# Mutations in a nanobody against a methyltransferase-like protein

The target was a methylated-DNA-protein-cysteine methyltransferase-like protein from Xanthomonadales. The site spanned helices and loops, offering hydrophobic side chains, charged residues and accessible backbone.

Target sequence: MGDDSSRSAVPATFPRIWAVIAAIPAGTVLSYGEVARRAGLPRRARLVAQALRAVPDAMPLPWHRVLRSDGRIAFPADSLGFREQCNRLRSEGVEVSATGRVRLAAAAMSLDELLWRP

Starting nanobody sequence: DVQLVESGGGVVQPGGSLRLSCVASGYISNLDVVGWYRQAPGKEREKVAHITKDDDTGYADSAKGRFTISRDESKNTVYLQMNSLRPEDTAAYYCRAESFQKIADYWGQGTLVTVSS

Predicted starting complex, target first:
Amino acid sequence: MGDDSSRSAVPATFPRIWAVIAAIPAGTVLSYGEVARRAGLPRRARLVAQALRAVPDAMPLPWHRVLRSDGRIAFPADSLGFREQCNRLRSEGVEVSATGRVRLAAAAMSLDELLWRP
Amino acid sequence: DVQLVESGGGVVQPGGSLRLSCVASGYISNLDVVGWYRQAPGKEREKVAHITKDDDTGYADSAKGRFTISRDESKNTVYLQMNSLRPEDTAAYYCRAESFQKIADYWGQGTLVTVSS
Repeated sequence: MGDDSSRSAVPATFPRIWAVIAAIPAGTVLSYGEVARRAGLPRRARLVAQALRAVPDAMPLPWHRVLRSDGRIAFPADSLGFREQCNRLRSEGVEVSATGRVRLAAAAMSLDELLWRP
Repeated sequence: DVQLVESGGGVVQPGGSLRLSCVASGYISNLDVVGWYRQAPGKEREKVAHITKDDDTGYADSAKGRFTISRDESKNTVYLQMNSLRPEDTAAYYCRAESFQKIADYWGQGTLVTVSS
């Protein structure tokens, strides 16, 4: 097997991460860690941040639906990015506190997921 | 990735003027926000001004009426025109940019402004 995927710089991991982010529905959010897990990269939350930094400018993603594991917005609170992410989330019906926190627990598990848990 | 390089700092008398420049690698039209921050010795870094890609501007109270932020896409540069300078404006001035989709911000290394007689 002479493929050189390591020399092509993480091309397979980044598109997988982008696909997971693109599929997040309006009104829902995922943490960096959960995006990584769904991309087949458990415990690789930093790779999600790297993939976002590498997204092509022509590929719009719902970046605002990705949060830290504690439900907080990653932008500094005094930044316009923080305000923009809050605004986008609120326009989709997501409750965002004044400090930029979203509760993840109630939205993390569908009824179907509850029924099929071991 | 975006690199930001500031210039235009220096020593000026109270009441004087300086124009700071921030040159970006890549196109500034791809950045959602570019702004200026400053940090005086022993103080926390504070926002001075910002300009969005839609040319909306914002200023800290301490800068209103004295400072003007602008951008020139043809030179890939954001300017901070600082007039009526005061000793309390003495600080290191840093350019900062934000890219919303990348959930990313970028900082320059700073340029020193000293206002003293």

All structures and outcomes here were computed rather than measured, and remain unverified predictions. Numbering is sequential along each chain, not by an antibody scheme.

At the start, the binder's CDR3 loop made most of the contacts, lying against target L52, R53, V55, W63, F75 and L80. Each trial altered the best design so far, called the baseline.

## Y to N at position 106

Mutating Y to N at position 106 left predicted binding about the same. This CDR3 tyrosine had only grazed target R53, and asparagine made no lasting contact. Elsewhere, a new salt bridge from binder R96 to target D78 came with lost packing on target L52 and R53. The starting design remained the baseline.

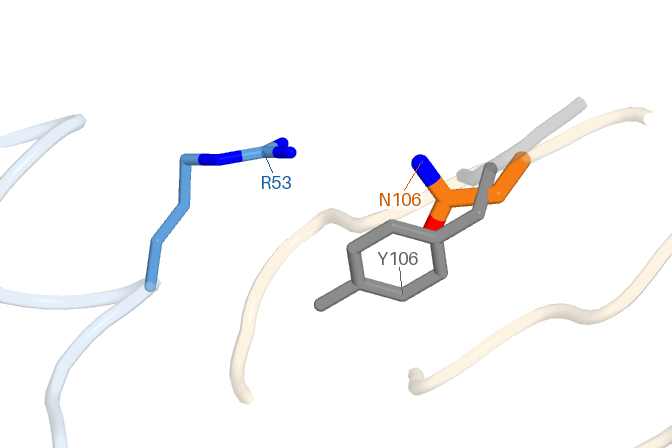
Y (gray) to N (orange) at position 106, with target R53 (blue). Throughout, dashed lines are the polar contacts of just the one model drawn; a bond that most other predictions lack is treated as absent in the text.

## K to H at position 102

The design with K to H at position 102 ranked level with the baseline and was not kept. Histidine preserved this CDR3 lysine's contacts with target L52 and R53, and exchanged packing against V55 for a hydrogen bond to its backbone, apparently an even trade.

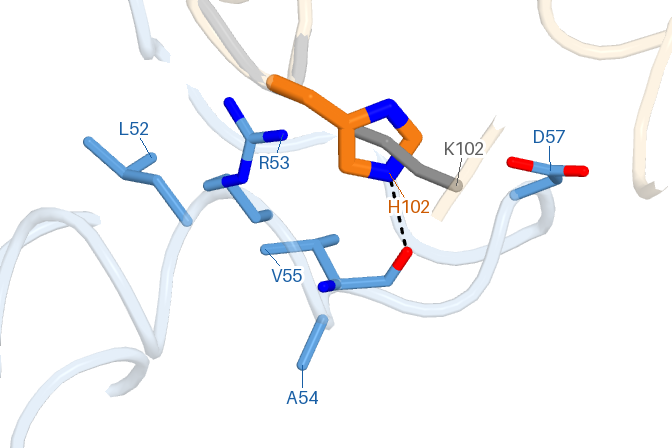
K to H at position 102, with target L52, R53, V55 and D57.

## V to I at position 33

Changing V to I at position 33, in CDR1, caused a large predicted loss. Both residues rested against target L80, but binder I103 lost contact with target W63, and binder A104 with target R53. The extra methyl group may have shifted how the nanobody sat.

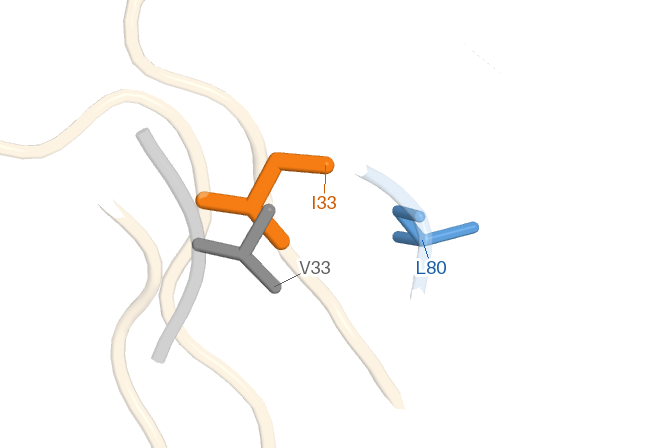
V to I at position 33, with target L80.

## Y to S at position 106

With Y to S at position 106, computed binding went down. Like asparagine, serine gave up the light touch on target R53, and nearby CDR3 packing loosened. Binder K47 also approached target R83, a repulsive pairing, though the contacts do not clearly explain why serine fared worse.

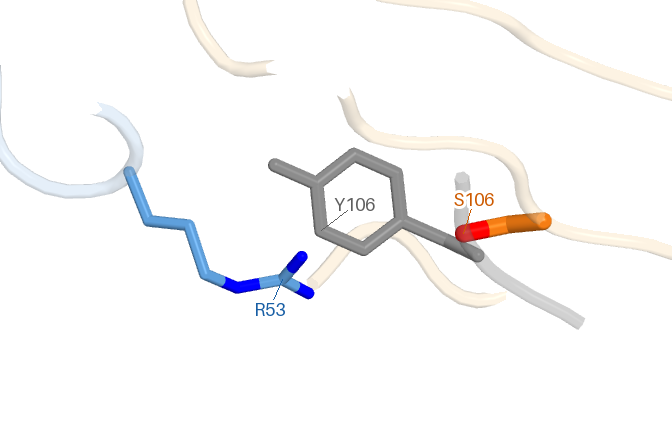
Y to S at position 106, with target R53.

## R to G at position 96

The R to G mutation at position 96 was predicted to bind worse. Arginine had brushed target P76 and S79, whereas glycine held no contact, and binder I103 and A104 lost packing on target W63 and R53. Glycine may have made the base of CDR3 too flexible.

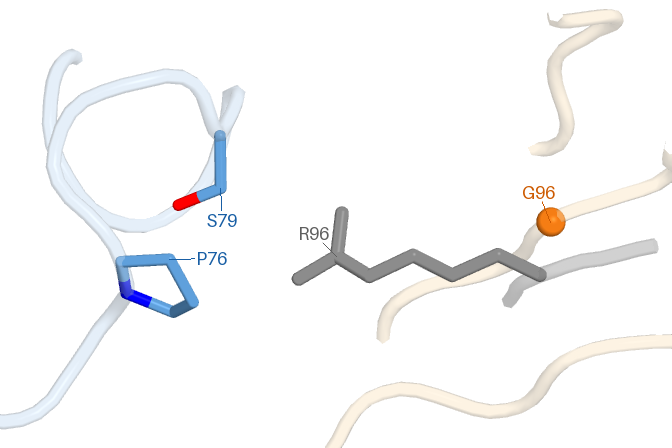
R to G at position 96, with target P76 and S79.

## F to N at position 100

Mutating F to N at position 100, in CDR3, ranked worse. The phenyl ring had spanned target W63, L80, G81 and E84, while asparagine reached only W63. A small polar amide probably could not cover this largely nonpolar surface.

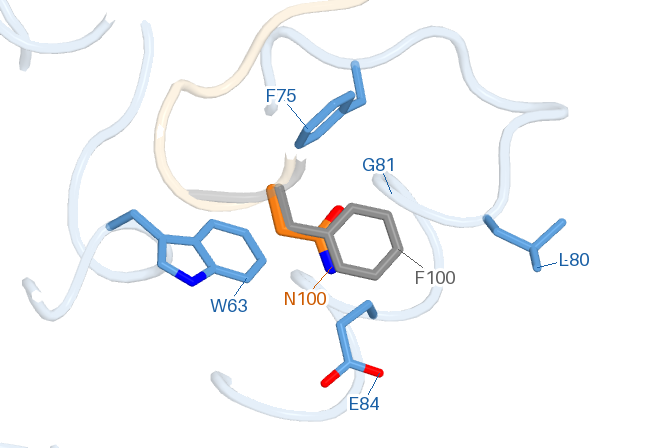
F to N at position 100, with target W63, F75, L80, G81 and E84.

## Q to N at position 101

Changing Q to N at position 101, in CDR3, gave a predicted gain. Asparagine retained the contact with target W63 and the hydrogen bond to the M59 backbone. It gave up target V55, but met P60 and added a hydrogen bond to the L61 backbone, suggesting that the shorter amide fitted this loop better. Binder R96 also formed a salt bridge with target D78. This design became the baseline.

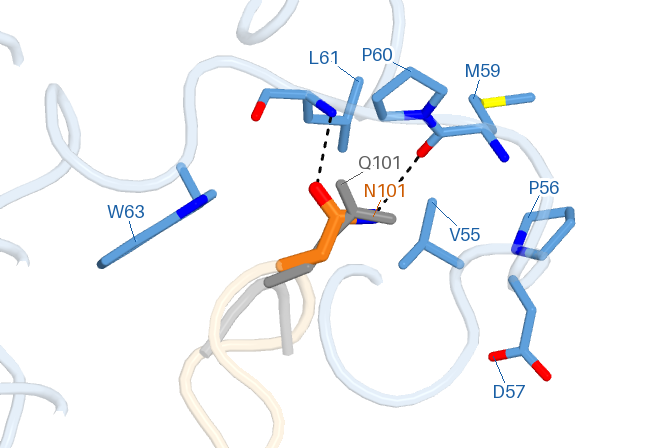
Q to N at position 101, with target V55, M59, P60, L61 and W63.

## K to H at position 102, alongside N101

On the new baseline, K to H at position 102 was predicted to bind worse. Lysine now formed a salt bridge with target D57. Histidine lost it, despite keeping target L52, R53 and V55 and bonding to the V55 backbone. That charge pair may explain why a previously neutral mutation now carried a cost.

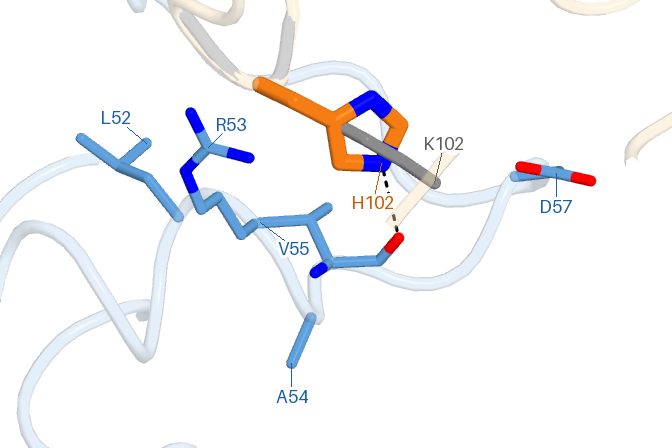
K to H at position 102, with target L52, R53, V55 and D57.

## N to R at position 30

Computed binding held steady with N to R at position 30, in CDR1, so asparagine stayed. Both residues lay against target D57, with a salt bridge replacing the hydrogen bond. The cost of desolvating and ordering arginine may have offset the added attraction.

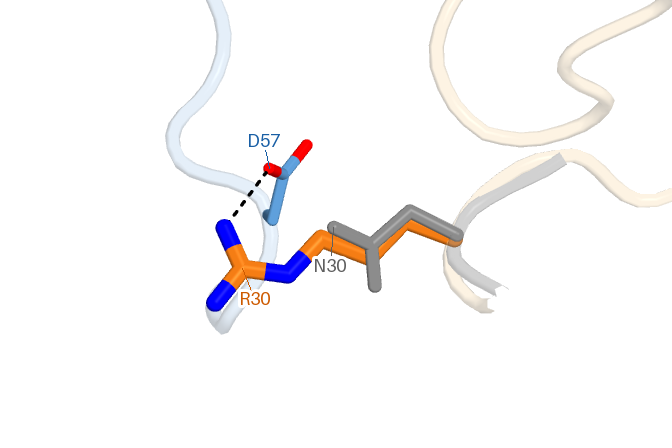
N to R at position 30, with target D57.

## D to I at position 105

The design with D to I at position 105 was expected to be a stronger binder. This CDR3 aspartate had scarcely reached target R53, whereas isoleucine settled against target F75 and P76, probably extending the hydrophobic interface. The like charges of binder K47 and target R83 also separated. I105 joined N101 in the baseline.

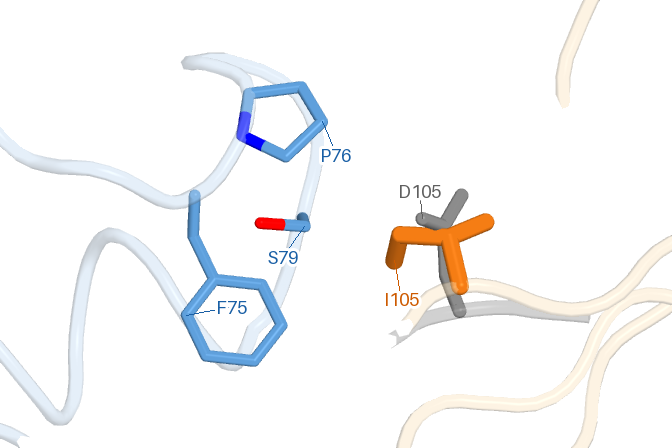
D to I at position 105, with target F75, P76 and S79.

## F to Y at position 100

Mutating F to Y at position 100 made no appreciable difference to predicted binding and was not adopted. Both rings covered target W63, F75, L80, G81 and E84. Together with the asparagine result, this suggested that the ring mattered and the hydroxyl added little.

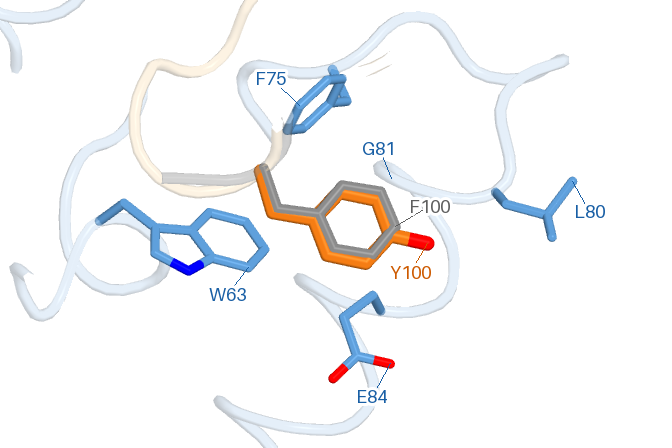
F to Y at position 100, with target W63, F75, L80, G81 and E84.

## T to I at position 52

The T to I mutation at position 52, in CDR2, ranked about the same and was set aside. Both side chains only skimmed target L80, so the added hydrophobic surface apparently had little to bury itself against.

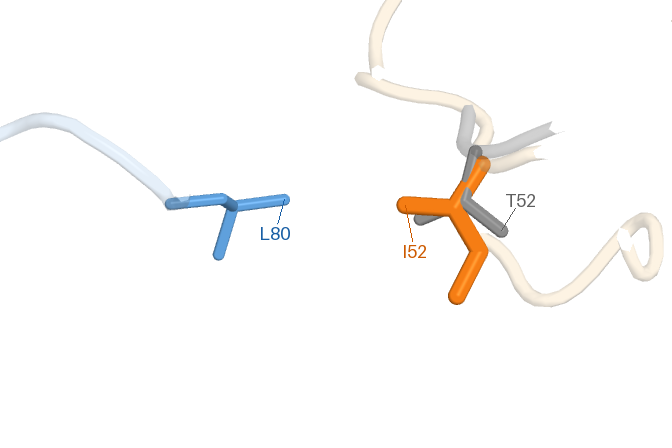
T to I at position 52, with target L80.

## I to M at position 103

Changing I to M at position 103, in CDR3, brought neither a predicted gain nor a loss. Methionine kept target L52, W63 and F75 but not A74, and binder F100 lost contact with target F75. A flexible hydrophobic chain seemed an adequate substitute, but isoleucine stayed.

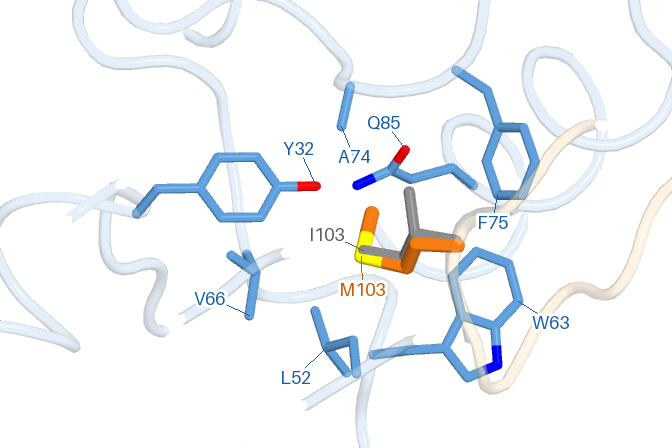
I to M at position 103, with target L52, W63, A74 and F75.

## Y to T at position 106

With Y to T at position 106, computed binding was essentially unchanged, and the baseline stood. Threonine dropped the marginal contact with target R53, again suggesting that the ring contributed little there.

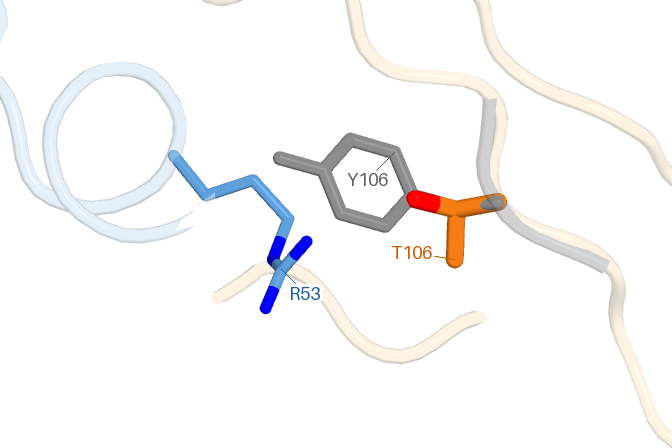
Y to T at position 106, with target R53.

## I to P at position 103

The I to P mutation at position 103 was predicted to bind far worse. Of target L52, W63, A74 and F75, proline retained only F75, and binder N101 lost its hydrogen bond to target M59. Proline is short and constrains the backbone, so it probably both underfilled the hydrophobic patch and distorted CDR3.

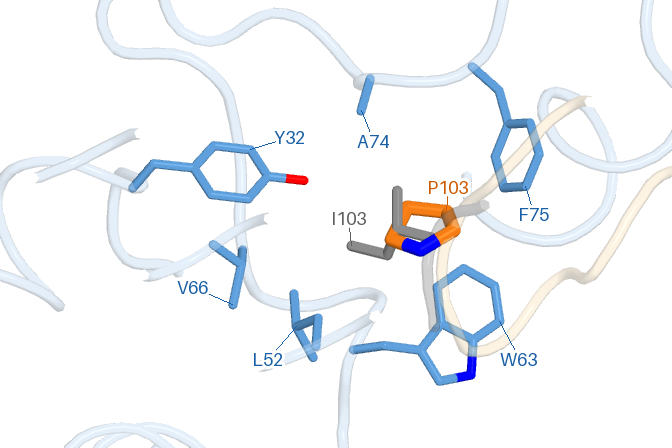
I to P at position 103, with target L52, W63, A74 and F75.

## S to N at position 99

Mutating S to N at position 99, in CDR3, ranked on a par with the baseline and was not carried forward. Serine lightly touched target F75, and asparagine added only a glancing contact with target D57.

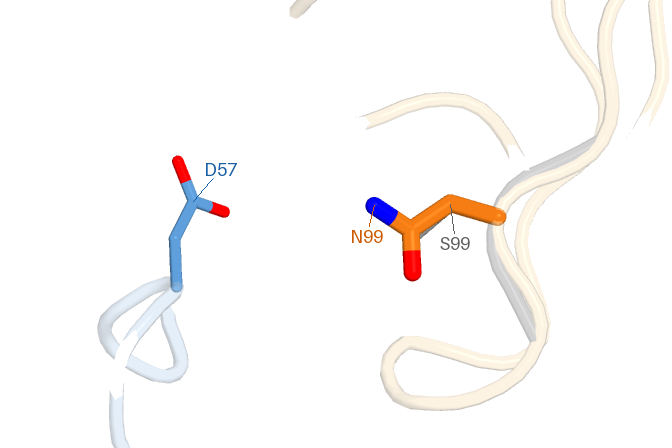
S to N at position 99, with target D57.

## Y to W at position 106

Predicted binding stayed level after Y to W at position 106, so tyrosine remained. Even the larger ring merely grazed target R53, consistent with a position at the rim of the interface.

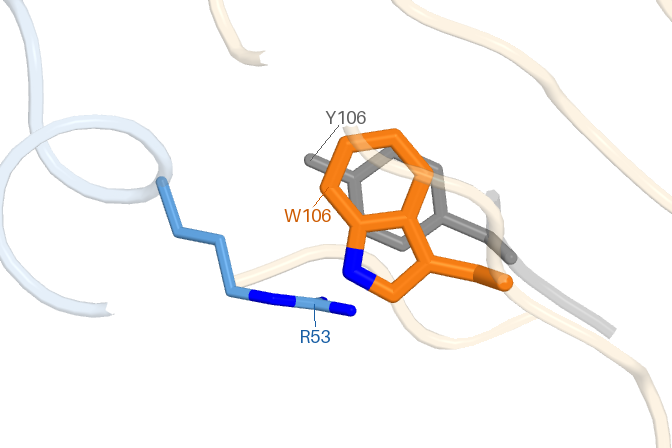
Y to W at position 106, with target R53.

## V to P at position 33

The design with V to P at position 33 was expected to be a weaker binder. Proline still met target L80, but binder H50 no longer did. Binder R96 and F100 also parted from target D78 and F75, respectively. New hydrogen bonds from binder K102 to the target backbone did not compensate. As with isoleucine, the harm appeared to be indirect.

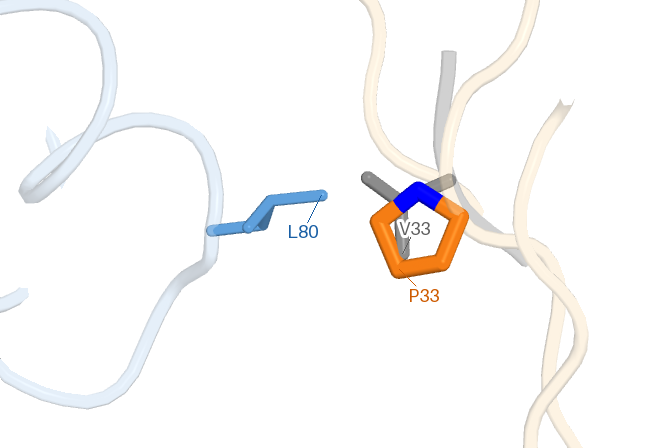
V to P at position 33, with target L80.

## E to Q at position 98

Changing E to Q at position 98, in CDR3, produced a predicted loss. Glutamate had lain against target S79 and L80 and hydrogen-bonded to the backbone of L80 and G81. Glutamine kept only the G81 bond. A carboxylate, with both oxygens able to accept hydrogen bonds, probably suited these consecutive backbone NH groups better.

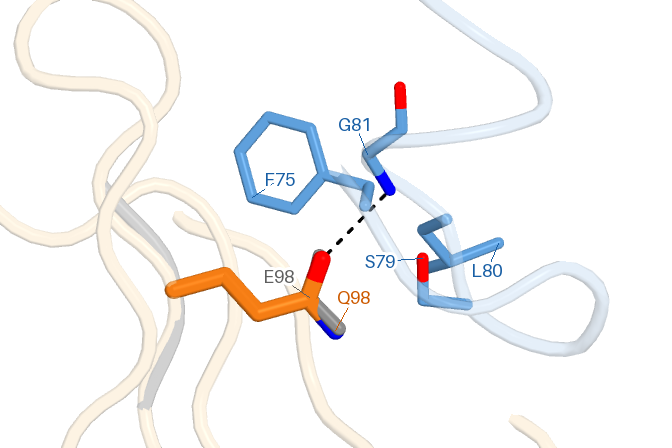
E to Q at position 98, with target F75, S79, L80 and G81.

## The final design

The best design combined Q to N at position 101 with D to I at position 105. It was predicted to bind far better than the start, and its interface was modelled with confidence.

Final sequence: DVQLVESGGGVVQPGGSLRLSCVASGYISNLDVVGWYRQAPGKEREKVAHITKDDDTGYADSAKGRFTISRDESKNTVYLQMNSLRPEDTAAYYCRAESFNKIAIYWGQGTLVTVSS

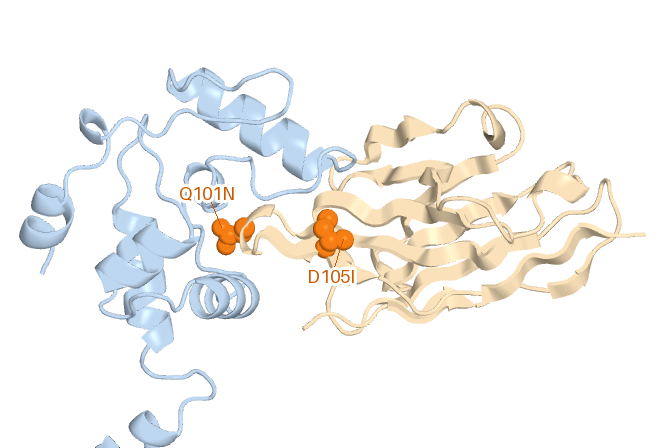
The final complex, with the target pale blue, the binder pale orange and the mutated side chains as orange spheres.

## What the target wants from a binder

The predictions favored a CDR3 that covered the hydrophobic surface around target W63 and F75, with an aromatic ring at binder position 100, isoleucine or methionine at 103, and isoleucine at 105. They also favored closely fitted polar groups: binder E98 and N101 bonding to the target backbone, and binder K102 pairing with target D57. Valine at 33 and arginine at 96 were best retained.

The predictions disfavored proline at 33 or 103, isoleucine at 33, glycine at 96, a neutral amide at 98 or 100, and histidine at 102 once lysine had its salt bridge. The mutations tried at binder positions 30, 52, 99 and 106 offered no predicted gain, and serine at 106 ranked worse.